# Engineering a nanobody against a Trypanosoma ubiquitin-like domain-containing protein

The target was a ubiquitin-like domain-containing protein from Trypanosoma.

Target sequence: MTEGAAAQKITLRLTAKAGITETLPNMNCDPGETLGQVQARIKKKLKRPVLYLFVMRGSEGFIPTPDQTLESLLHAYAESDGQRELSIAVSTGIFHG

Starting nanobody, numbered sequentially along the chain: QVQLQESGGGLVQAGGSLRLSCAASGRTGYIFERGWYRQAPGKERELVATIDVGGVKRYADSVRGRFTIARDNAKNTVYLQMNSLNPEDTAVYYCNADRYNPPRGSIRDYWGQGTQVTVSS

Predicted starting complex, target first:
């Protein structure tokens, strides 16, 4: 059986924010994985029930809907053409006034 | 929307100490983390220390035990006390604040202009 060309993985560069003291290595993920699935994997690895993931574009980050695939996020938010890397900030806390 | 002003950098002998200060002004509500990062020539900017709104502190391995981050909420200022300095600590030090924007559901990073720390042997 000849395997078809595998979809190129997407690298998530994780940056620790408020409440995250663990080391966050890059993740190489299938492009069809959703942001919600990524969040669940990180929650399980860190054993934390509450985490916020922000997709970063320059100095600003936001939470996309959890059913968006990494491929769709890459096309919307990659910093350059052909780049297969997303910058993701991981945080446990959001300050409420 | 948030302005950050660093101070306290300078030239110091190895083994010496410096204290950096970072005053925040402007729309400082919803800042959920403050921190210090540094960048030496030819290297990428790296985390030095952070303190979140709950008081949880994080340090790079290279500075643990030598540097201390502290916050003065009344003055809206964070400090980095740097002890036992060595030449590898030479860098431009940047303060950082992360602010949450509830209407947009987003975060934004703010950075100071940087202050030079030079440690001579």
């Amino acid at each position: 059986m000849t395997e078809g060309a595998a979809a190129q993985k997407i690298t998530l560069r994780l940056t620790a924010k408020a409440g995250i003291t663990e080391t966050l290595p890059n993740m190489n993920c299938d492009p069809g994985e959703t942001l919600g699935q990524v969040q669940a994997r990180i929650k399980k690895k860190l054993k934390r029930p509450v985490l916020y993931l922000f997709v970063m574009r320059g100095s600003e980050g936001f939470i996309p809907t959890p059913d968006q695939t990494l491929e769709s996020l890459l096309h919307a938010y990659a910093e350059s053409d052909g780049q297969r890397e997303l910058s993701i900030a991981v945080s446990t806390g959001i300050f409420h006034g | 929307q948030v302005q950050l002003q660093e101070s306290g950098g300078g030239l110091v002998q190895a083994g010496g100490s410096l204290r950096l200060s970072c005053a925040a002004s402007g729309r400082t509500g919803y800042i959920f983390e403050r921190g210090w990062y540094r960048q030496a020539p030819g290297k990428e900017r790296e985390l030095v220390a952070t303190i979140d709104v709950g008081g949880v502190k994080r340090y790079a391995d290279s500075v643990r035990g030598r540097f201390t981050i502290a916050r003065d909420n009344a003055k809206n200022t964070v400090y980095l006390q740097m002890n036992s300095l060595n030449p590898e600590d030479t860098a431009v030090y940047y303060c950082n604040a992360d602010r949450y924007n509830p209407p947009r559901g987003s975060i934004r990073d703010y950075w100071g202009q940087g202050t030079q720390v030079t440690v001579s042997s």

All structures were predicted, and every binding outcome was inferred from them rather than measured.

## Mutant 1

Three nanobody mutations were combined: glutamate 33 to leucine, arginine 34 to methionine and valine 53 to tyrosine. In CDR1, Glu33 had touched target Lys17 and Ala18, hydrogen-bonding to the latter's backbone, while Arg34 had no stable contact. In CDR2, Val53 had rested on target Phe95.

Predicted binding under these mutations was improved, and the mutant became the current lead. Leu33 lay against target Lys17, Met34 remained unengaged, and Tyr53 reached target His96 and Gly97. The larger ring may have covered the target's tail better, although no mutation was tested alone.

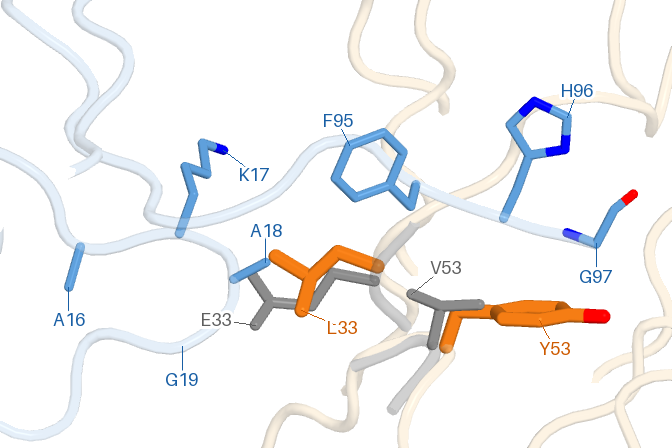
Glutamate 33 to leucine and valine 53 to tyrosine (old side chains gray, new orange), with target Lys17, Ala18 and Phe95 to Gly97 in blue. Only one of the repeated predictions is pictured each time, with dashes for its possible hydrogen bonds; the text counts only contacts that most of the models share.

## Mutant 2

The mutations were leucine 33 to aspartate and, in CDR3, isoleucine 107 to asparagine and aspartate 109 to histidine. Leu33 had touched target Lys17, with which Asp109 formed a salt bridge. Ile107 had nestled against target Phe54, Met56 and Gly61.

Following these mutations, the target was expected to be bound far worse than by the current lead. No reliable binding arrangement emerged. Placing a polar amide on a hydrophobic patch and removing a salt bridge were both plausible causes.

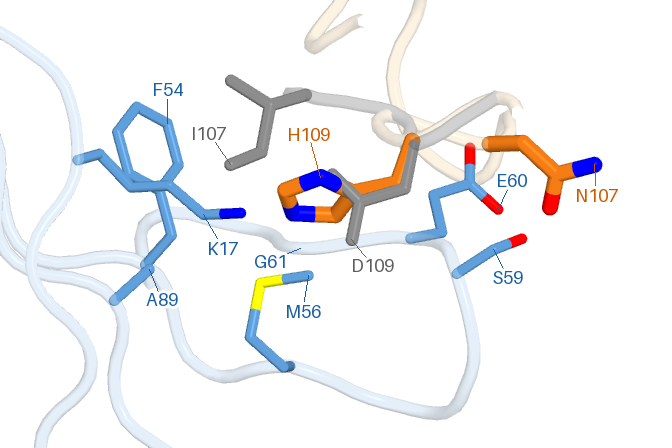
Isoleucine 107 to asparagine and aspartate 109 to histidine, overlaid on the lead's pose beside target Lys17, Phe54 and Met56.

## Mutant 3

This mutant changed aspartate 52 to asparagine, glycine 105 to serine and isoleucine 107 to methionine. In CDR2, Asp52 had touched target Ala18 and hydrogen-bonded to the target's Gly19 backbone. Gly105 had grazed target Phe54 and Gly61 to Ile63, beside the patch occupied by Ile107.

The model indicated greatly impaired binding and could not place the nanobody with confidence. Neutral asparagine may have accepted a weaker hydrogen bond, or flexible methionine may have fitted less snugly.

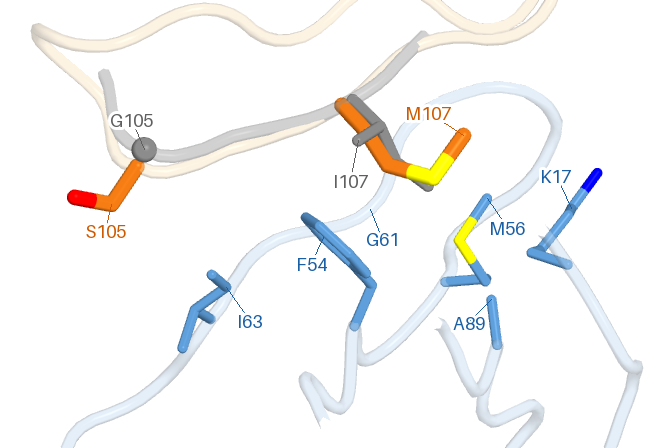
Isoleucine 107 to methionine and glycine 105 to serine, with target Phe54, Met56, Gly61 and Ile63.

## Mutant 4

Aspartate 52 to phenylalanine accompanied isoleucine 107 to leucine and arginine 108 to asparagine. Asp52 had bonded to target Gly19, Ile107 had covered the hydrophobic patch, and Arg108 had formed a salt bridge with target Glu60.

Together, these mutations pushed predicted binding sharply downward, leaving the new contacts uncertain. Losing the polar interactions of Asp52 and Arg108 could have explained this, so leucine itself could not be judged.

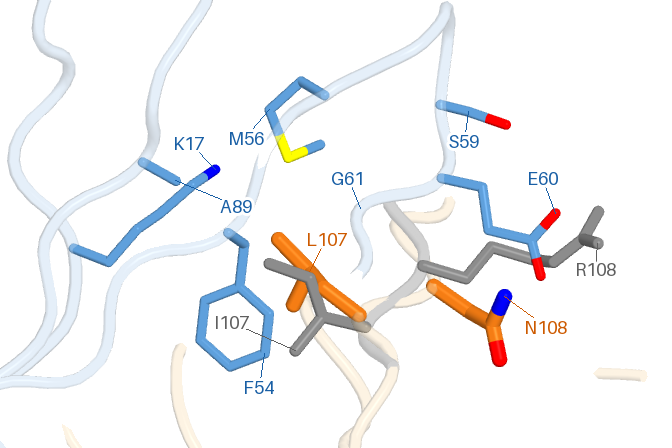
Isoleucine 107 to leucine and arginine 108 to asparagine, overlaid on the lead's pose beside target Phe54, Met56 and Glu60.

## Mutant 5

The mutations were aspartate 52 to serine, tyrosine 53 to tryptophan and aspartate 109 to serine. Asp52 had bonded to target Gly19, Tyr53 had touched target His96 and Gly97, and Asp109 had engaged target Lys17 and Ser59.

Modelled binding under this combination was severely impaired, and no dependable complex emerged. Ser52 was perhaps too short to keep the hydrogen bond, or Trp53 too bulky for its site.

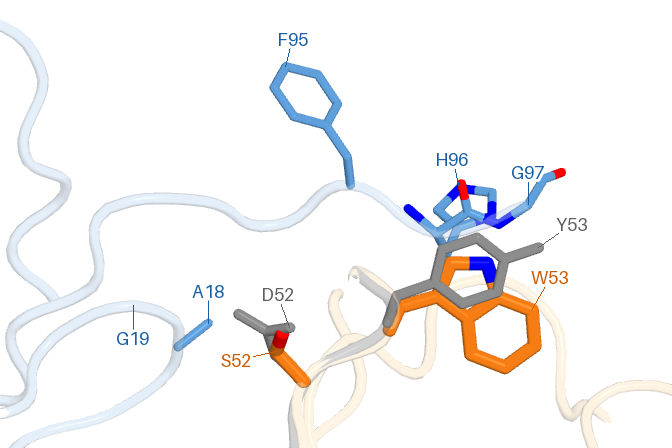
Tyrosine 53 to tryptophan and aspartate 52 to serine, overlaid on the lead's pose beside target Ala18, Gly19 and His96.

## Mutant 6

Each CDR received a mutation: tyrosine 30 to isoleucine, arginine 58 to glutamate and glycine 105 to arginine. Tyr30 had contacted target His96, Arg58 had brushed target Ala16, Ile20 and Glu22, and Gly105 had skimmed the surface around target Phe62.

Following these mutations, predicted binding was far weaker than the current lead's, with the nanobody's position unresolved. Glu58 might have repelled target Glu22, but its effect could not be separated from the others.

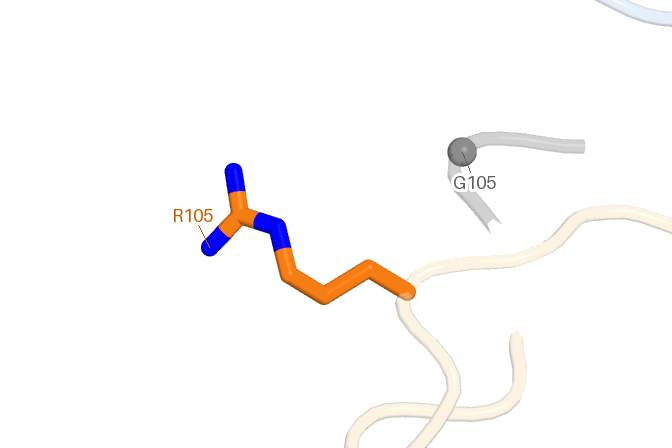
Glycine 105 to arginine, overlaid on the lead's pose, with no target residue near enough to draw.

## Mutant 7

Isoleucine 107 to phenylalanine was paired with aspartate 109 to serine. Ile107 had touched target Phe54 and Met56, and Asp109 had paired with target Lys17. Their backbones had hydrogen-bonded to target Gly61 and Ser59, respectively.

The model indicated improved binding, and both mutations were carried forward. The backbone bonds survived, and Phe107 additionally reached target Lys17 and Ala89, while binder Tyr30 gained contact with target Ile94. The aromatic ring probably filled the patch more fully, offsetting the lost salt bridge, though neither mutation was isolated.

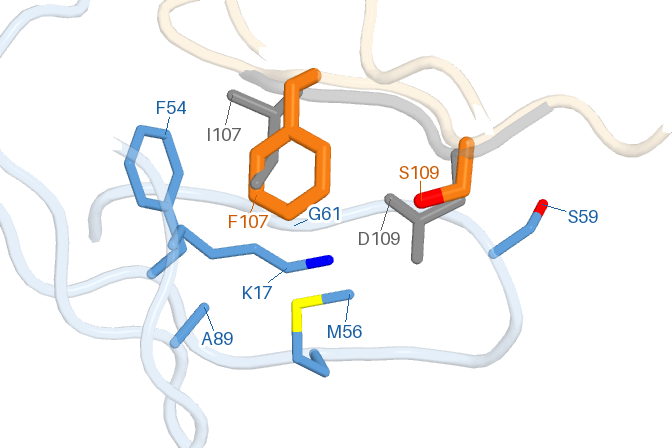
Isoleucine 107 to phenylalanine and aspartate 109 to serine, with target Lys17, Phe54, Met56, Ser59 and Ala89.

## Mutant 8

This mutant changed tyrosine 30 to tryptophan, leucine 33 to alanine and aspartate 98 to isoleucine. Tyr30 had hydrogen-bonded to the target's Gly93 backbone, Leu33 had touched target Lys17 and Ala18, and Asp98 in CDR3 had formed a salt bridge with that lysine.

The combination drove expected binding steeply downward and gave no trustworthy structure. Likely contributors were the loss of tyrosine's hydroxyl and of the lysine's remaining acidic partner.

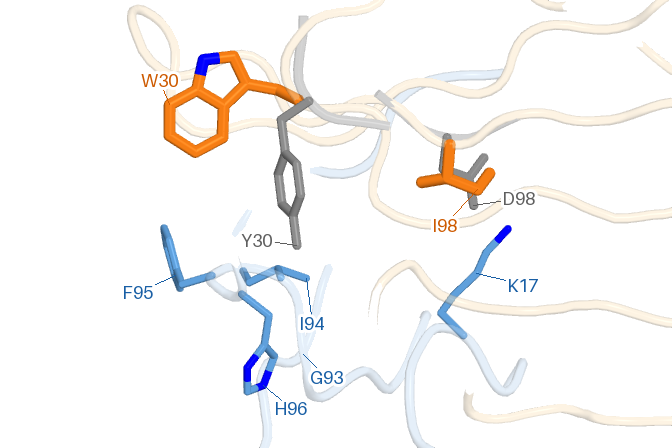
Tyrosine 30 to tryptophan and aspartate 98 to isoleucine, overlaid on the lead's pose beside target Lys17 and Gly93 to His96.

## Mutant 9

Aspartate 98 to leucine came with arginine 104 to lysine. Asp98 had paired with target Lys17, whereas Arg104 had only grazed target Phe62.

Computed binding under this pair was greatly impaired, and contacts could not be assigned. Because the mutation at 104 conserved charge, the missing salt bridge was the likelier cause, consistent with mutant 8.

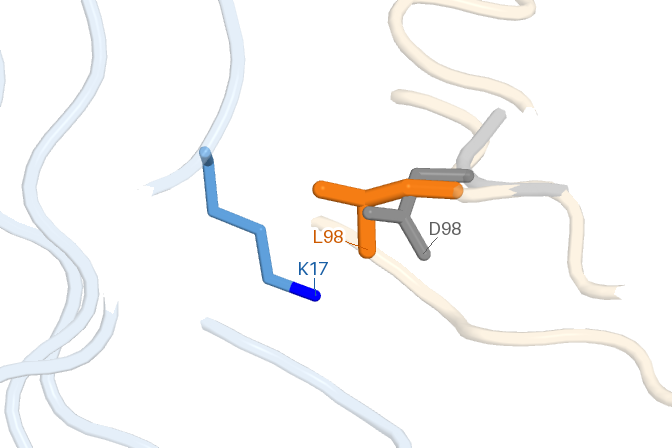
Aspartate 98 to leucine, overlaid on the lead's pose beside target Lys17.

## Mutant 10

The sole mutation was phenylalanine 32 to tyrosine in CDR1. Phe32 had rested against target Ala18 and Ile94.

Following this mutation, the target was predicted to be bound far worse than by the current lead. No convincing complex formed in the model. The added hydroxyl presumably lacked room or a hydrogen-bond partner among these nonpolar neighbours.

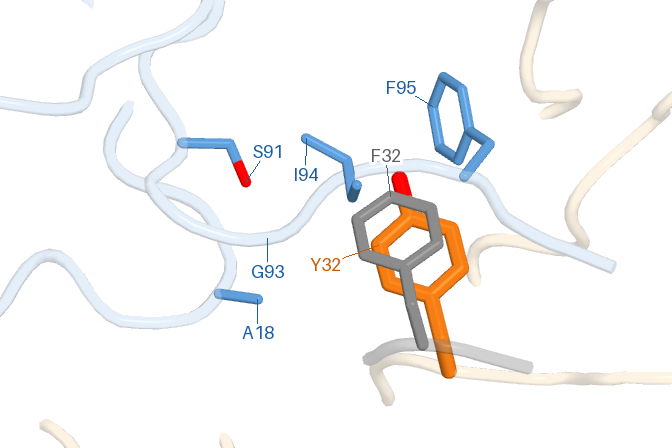
Phenylalanine 32 to tyrosine, with target Ala18, Ser91 and Ile94.

## Mutant 11

The mutation was glycine 105 to leucine in CDR3. In the current lead, Gly105 had shared a backbone hydrogen bond with target Ile63.

The prediction was improved binding, and this mutant became the current lead. Leu105 kept the same bond and added no stable contact, so the contacts did not explain the gain.

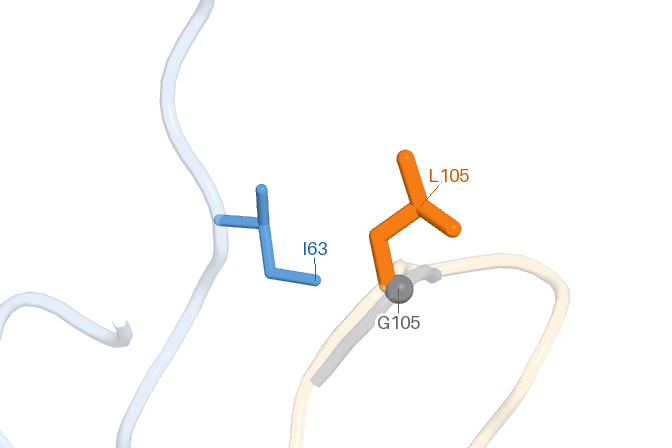
Glycine 105 to leucine, with target Ile63.

## Mutant 12

The mutations were tyrosine 53 to aspartate, leucine 105 to aspartate and serine 106 to asparagine. The old residues had contacted target His96, Ile63 and Phe62, respectively.

Overall, these mutations pushed modelled binding downward. Asn106 still touched target Phe62, but Asp53 disengaged, Asp105 lost the backbone bond, and binder Tyr100 left target Phe54. The new carboxylates probably suited these largely uncharged surfaces poorly.

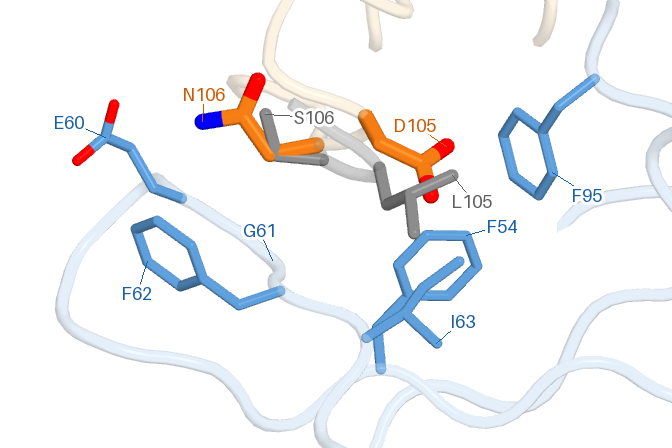
Serine 106 to asparagine and leucine 105 to aspartate, with target Phe54, Phe62, Ile63 and Phe95.

## Mutant 13

Aspartate 52 to phenylalanine was tested alone. Asp52 had touched target Ala18 and bonded to the target's Gly19 backbone.

Predicted binding under this mutation was severely impaired, with no reliable placement of the nanobody. A phenyl ring could not replace the carboxylate's hydrogen bond, whose loss probably mattered, and it may also have crowded the target loop.

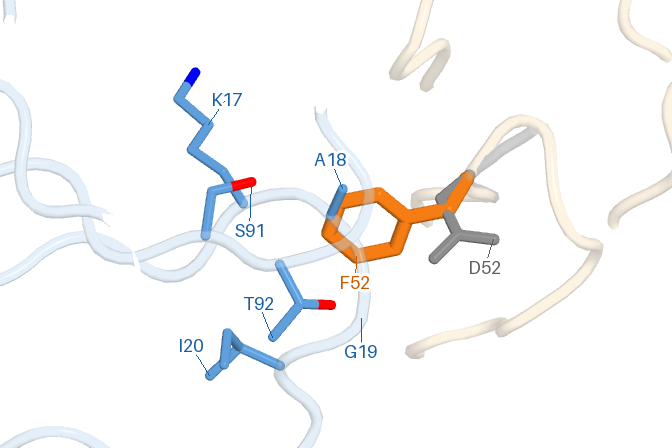
Aspartate 52 to phenylalanine, overlaid on the lead's pose beside target Lys17 to Ile20.

## Mutant 14

The mutation was arginine 58 to tryptophan in CDR2. Arg58 had made only glancing contact with target Ala16 and Ile20 to Glu22.

Following this mutation, expected binding fell far below the current lead's, and the binding arrangement was uncertain. Such light contacts did not explain so large a loss, although longer-range attraction to target Glu22 would also have fitted mutant 6.

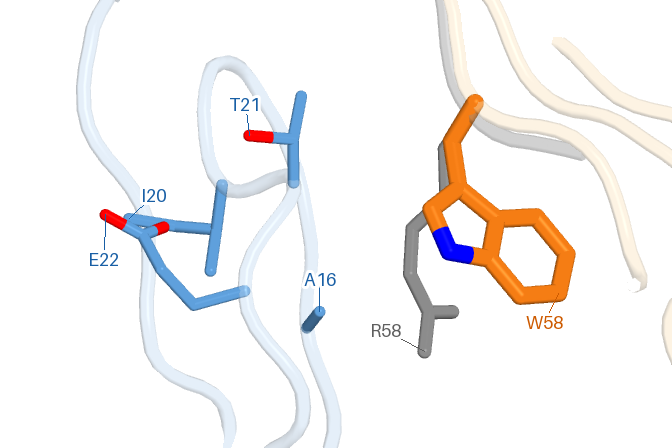
Arginine 58 to tryptophan, overlaid on the lead's pose beside target Ala16 and Ile20 to Glu22.

## Mutant 15

This mutant changed valine 56 to proline in CDR2. Val56 had leaned on target Gly19.

The model indicated impaired binding. Pro56 held no lasting contact, although binder Arg108 gained one with target Ser59. Proline's constrained backbone may have drawn this part of CDR2 away from the target.

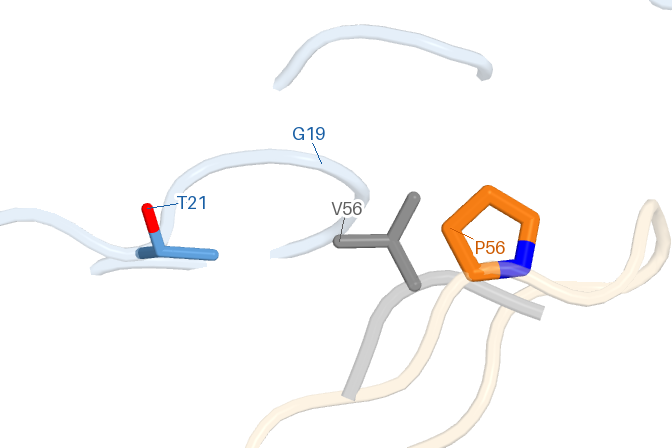
Valine 56 to proline, with target Gly19 and Thr21.

## Mutant 16

Aspartate 52 to glycine was tested alone. Asp52 had engaged target Ala18 and Gly19.

This mutation pushed predicted binding far downward. Gly52 made no persistent contact, and binder Tyr100 lost target Phe54. Since both a tiny and a bulky replacement fared badly, aspartate's own interactions probably mattered more than crowding alone.

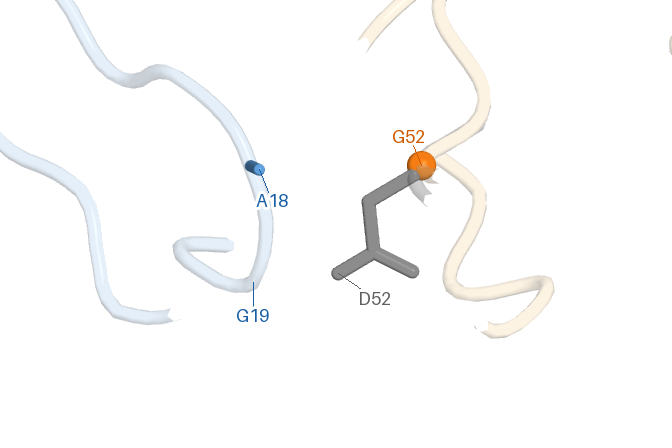
Aspartate 52 to glycine, with target Ala18 and Gly19.

## What the predictions favored

Mutant 11 was the best design, carrying Leu33, Met34, Tyr53, Leu105, Phe107 and Ser109. Its predicted binding was far better than the starting nanobody's, and its interface was modelled with moderate confidence.

Final sequence: QVQLQESGGGLVQAGGSLRLSCAASGRTGYIFLMGWYRQAPGKERELVATIDYGGVKRYADSVRGRFTIARDNAKNTVYLQMNSLNPEDTAVYYCNADRYNPPRLSFRSYWGQGTQVTVSS

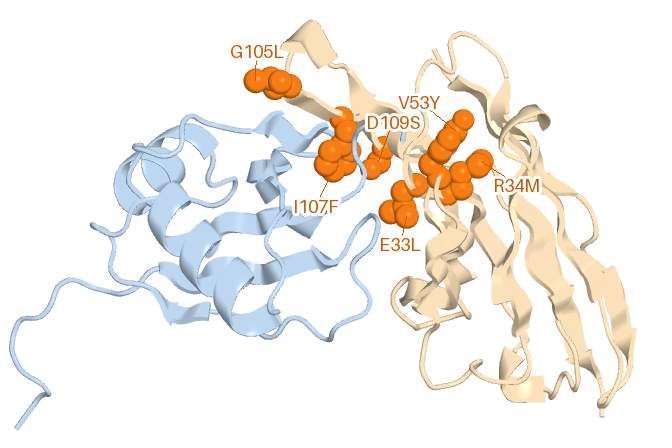
The final complex, with the target pale blue, the nanobody pale orange and the mutated side chains as orange spheres.

The predictions favored a CDR3 whose backbone at 105, 107 and 109 hydrogen-bonded to target Ile63, Gly61 and Ser59. Leucine suited 105, and an aromatic ring at 107, introduced alongside serine at 109, covered target Phe54, Met56 and Ala89.

Around target Lys17 to Gly19, they favored aspartate at binder position 52, probably an acid at 98, and nonpolar Phe32, Leu33 and Val56, with Arg58 retained nearby. Binder tyrosines 30, 53 and 100 covered the target's tail from Gly93 to His96.

The clearest changes to avoid were replacing Asp52, adding a hydroxyl to Phe32, and placing tryptophan at 58 or proline at 56. Combined mutations also argued, less directly, against hydrophobic residues at 98, charges at 53 or 105, and a polar side chain at 107.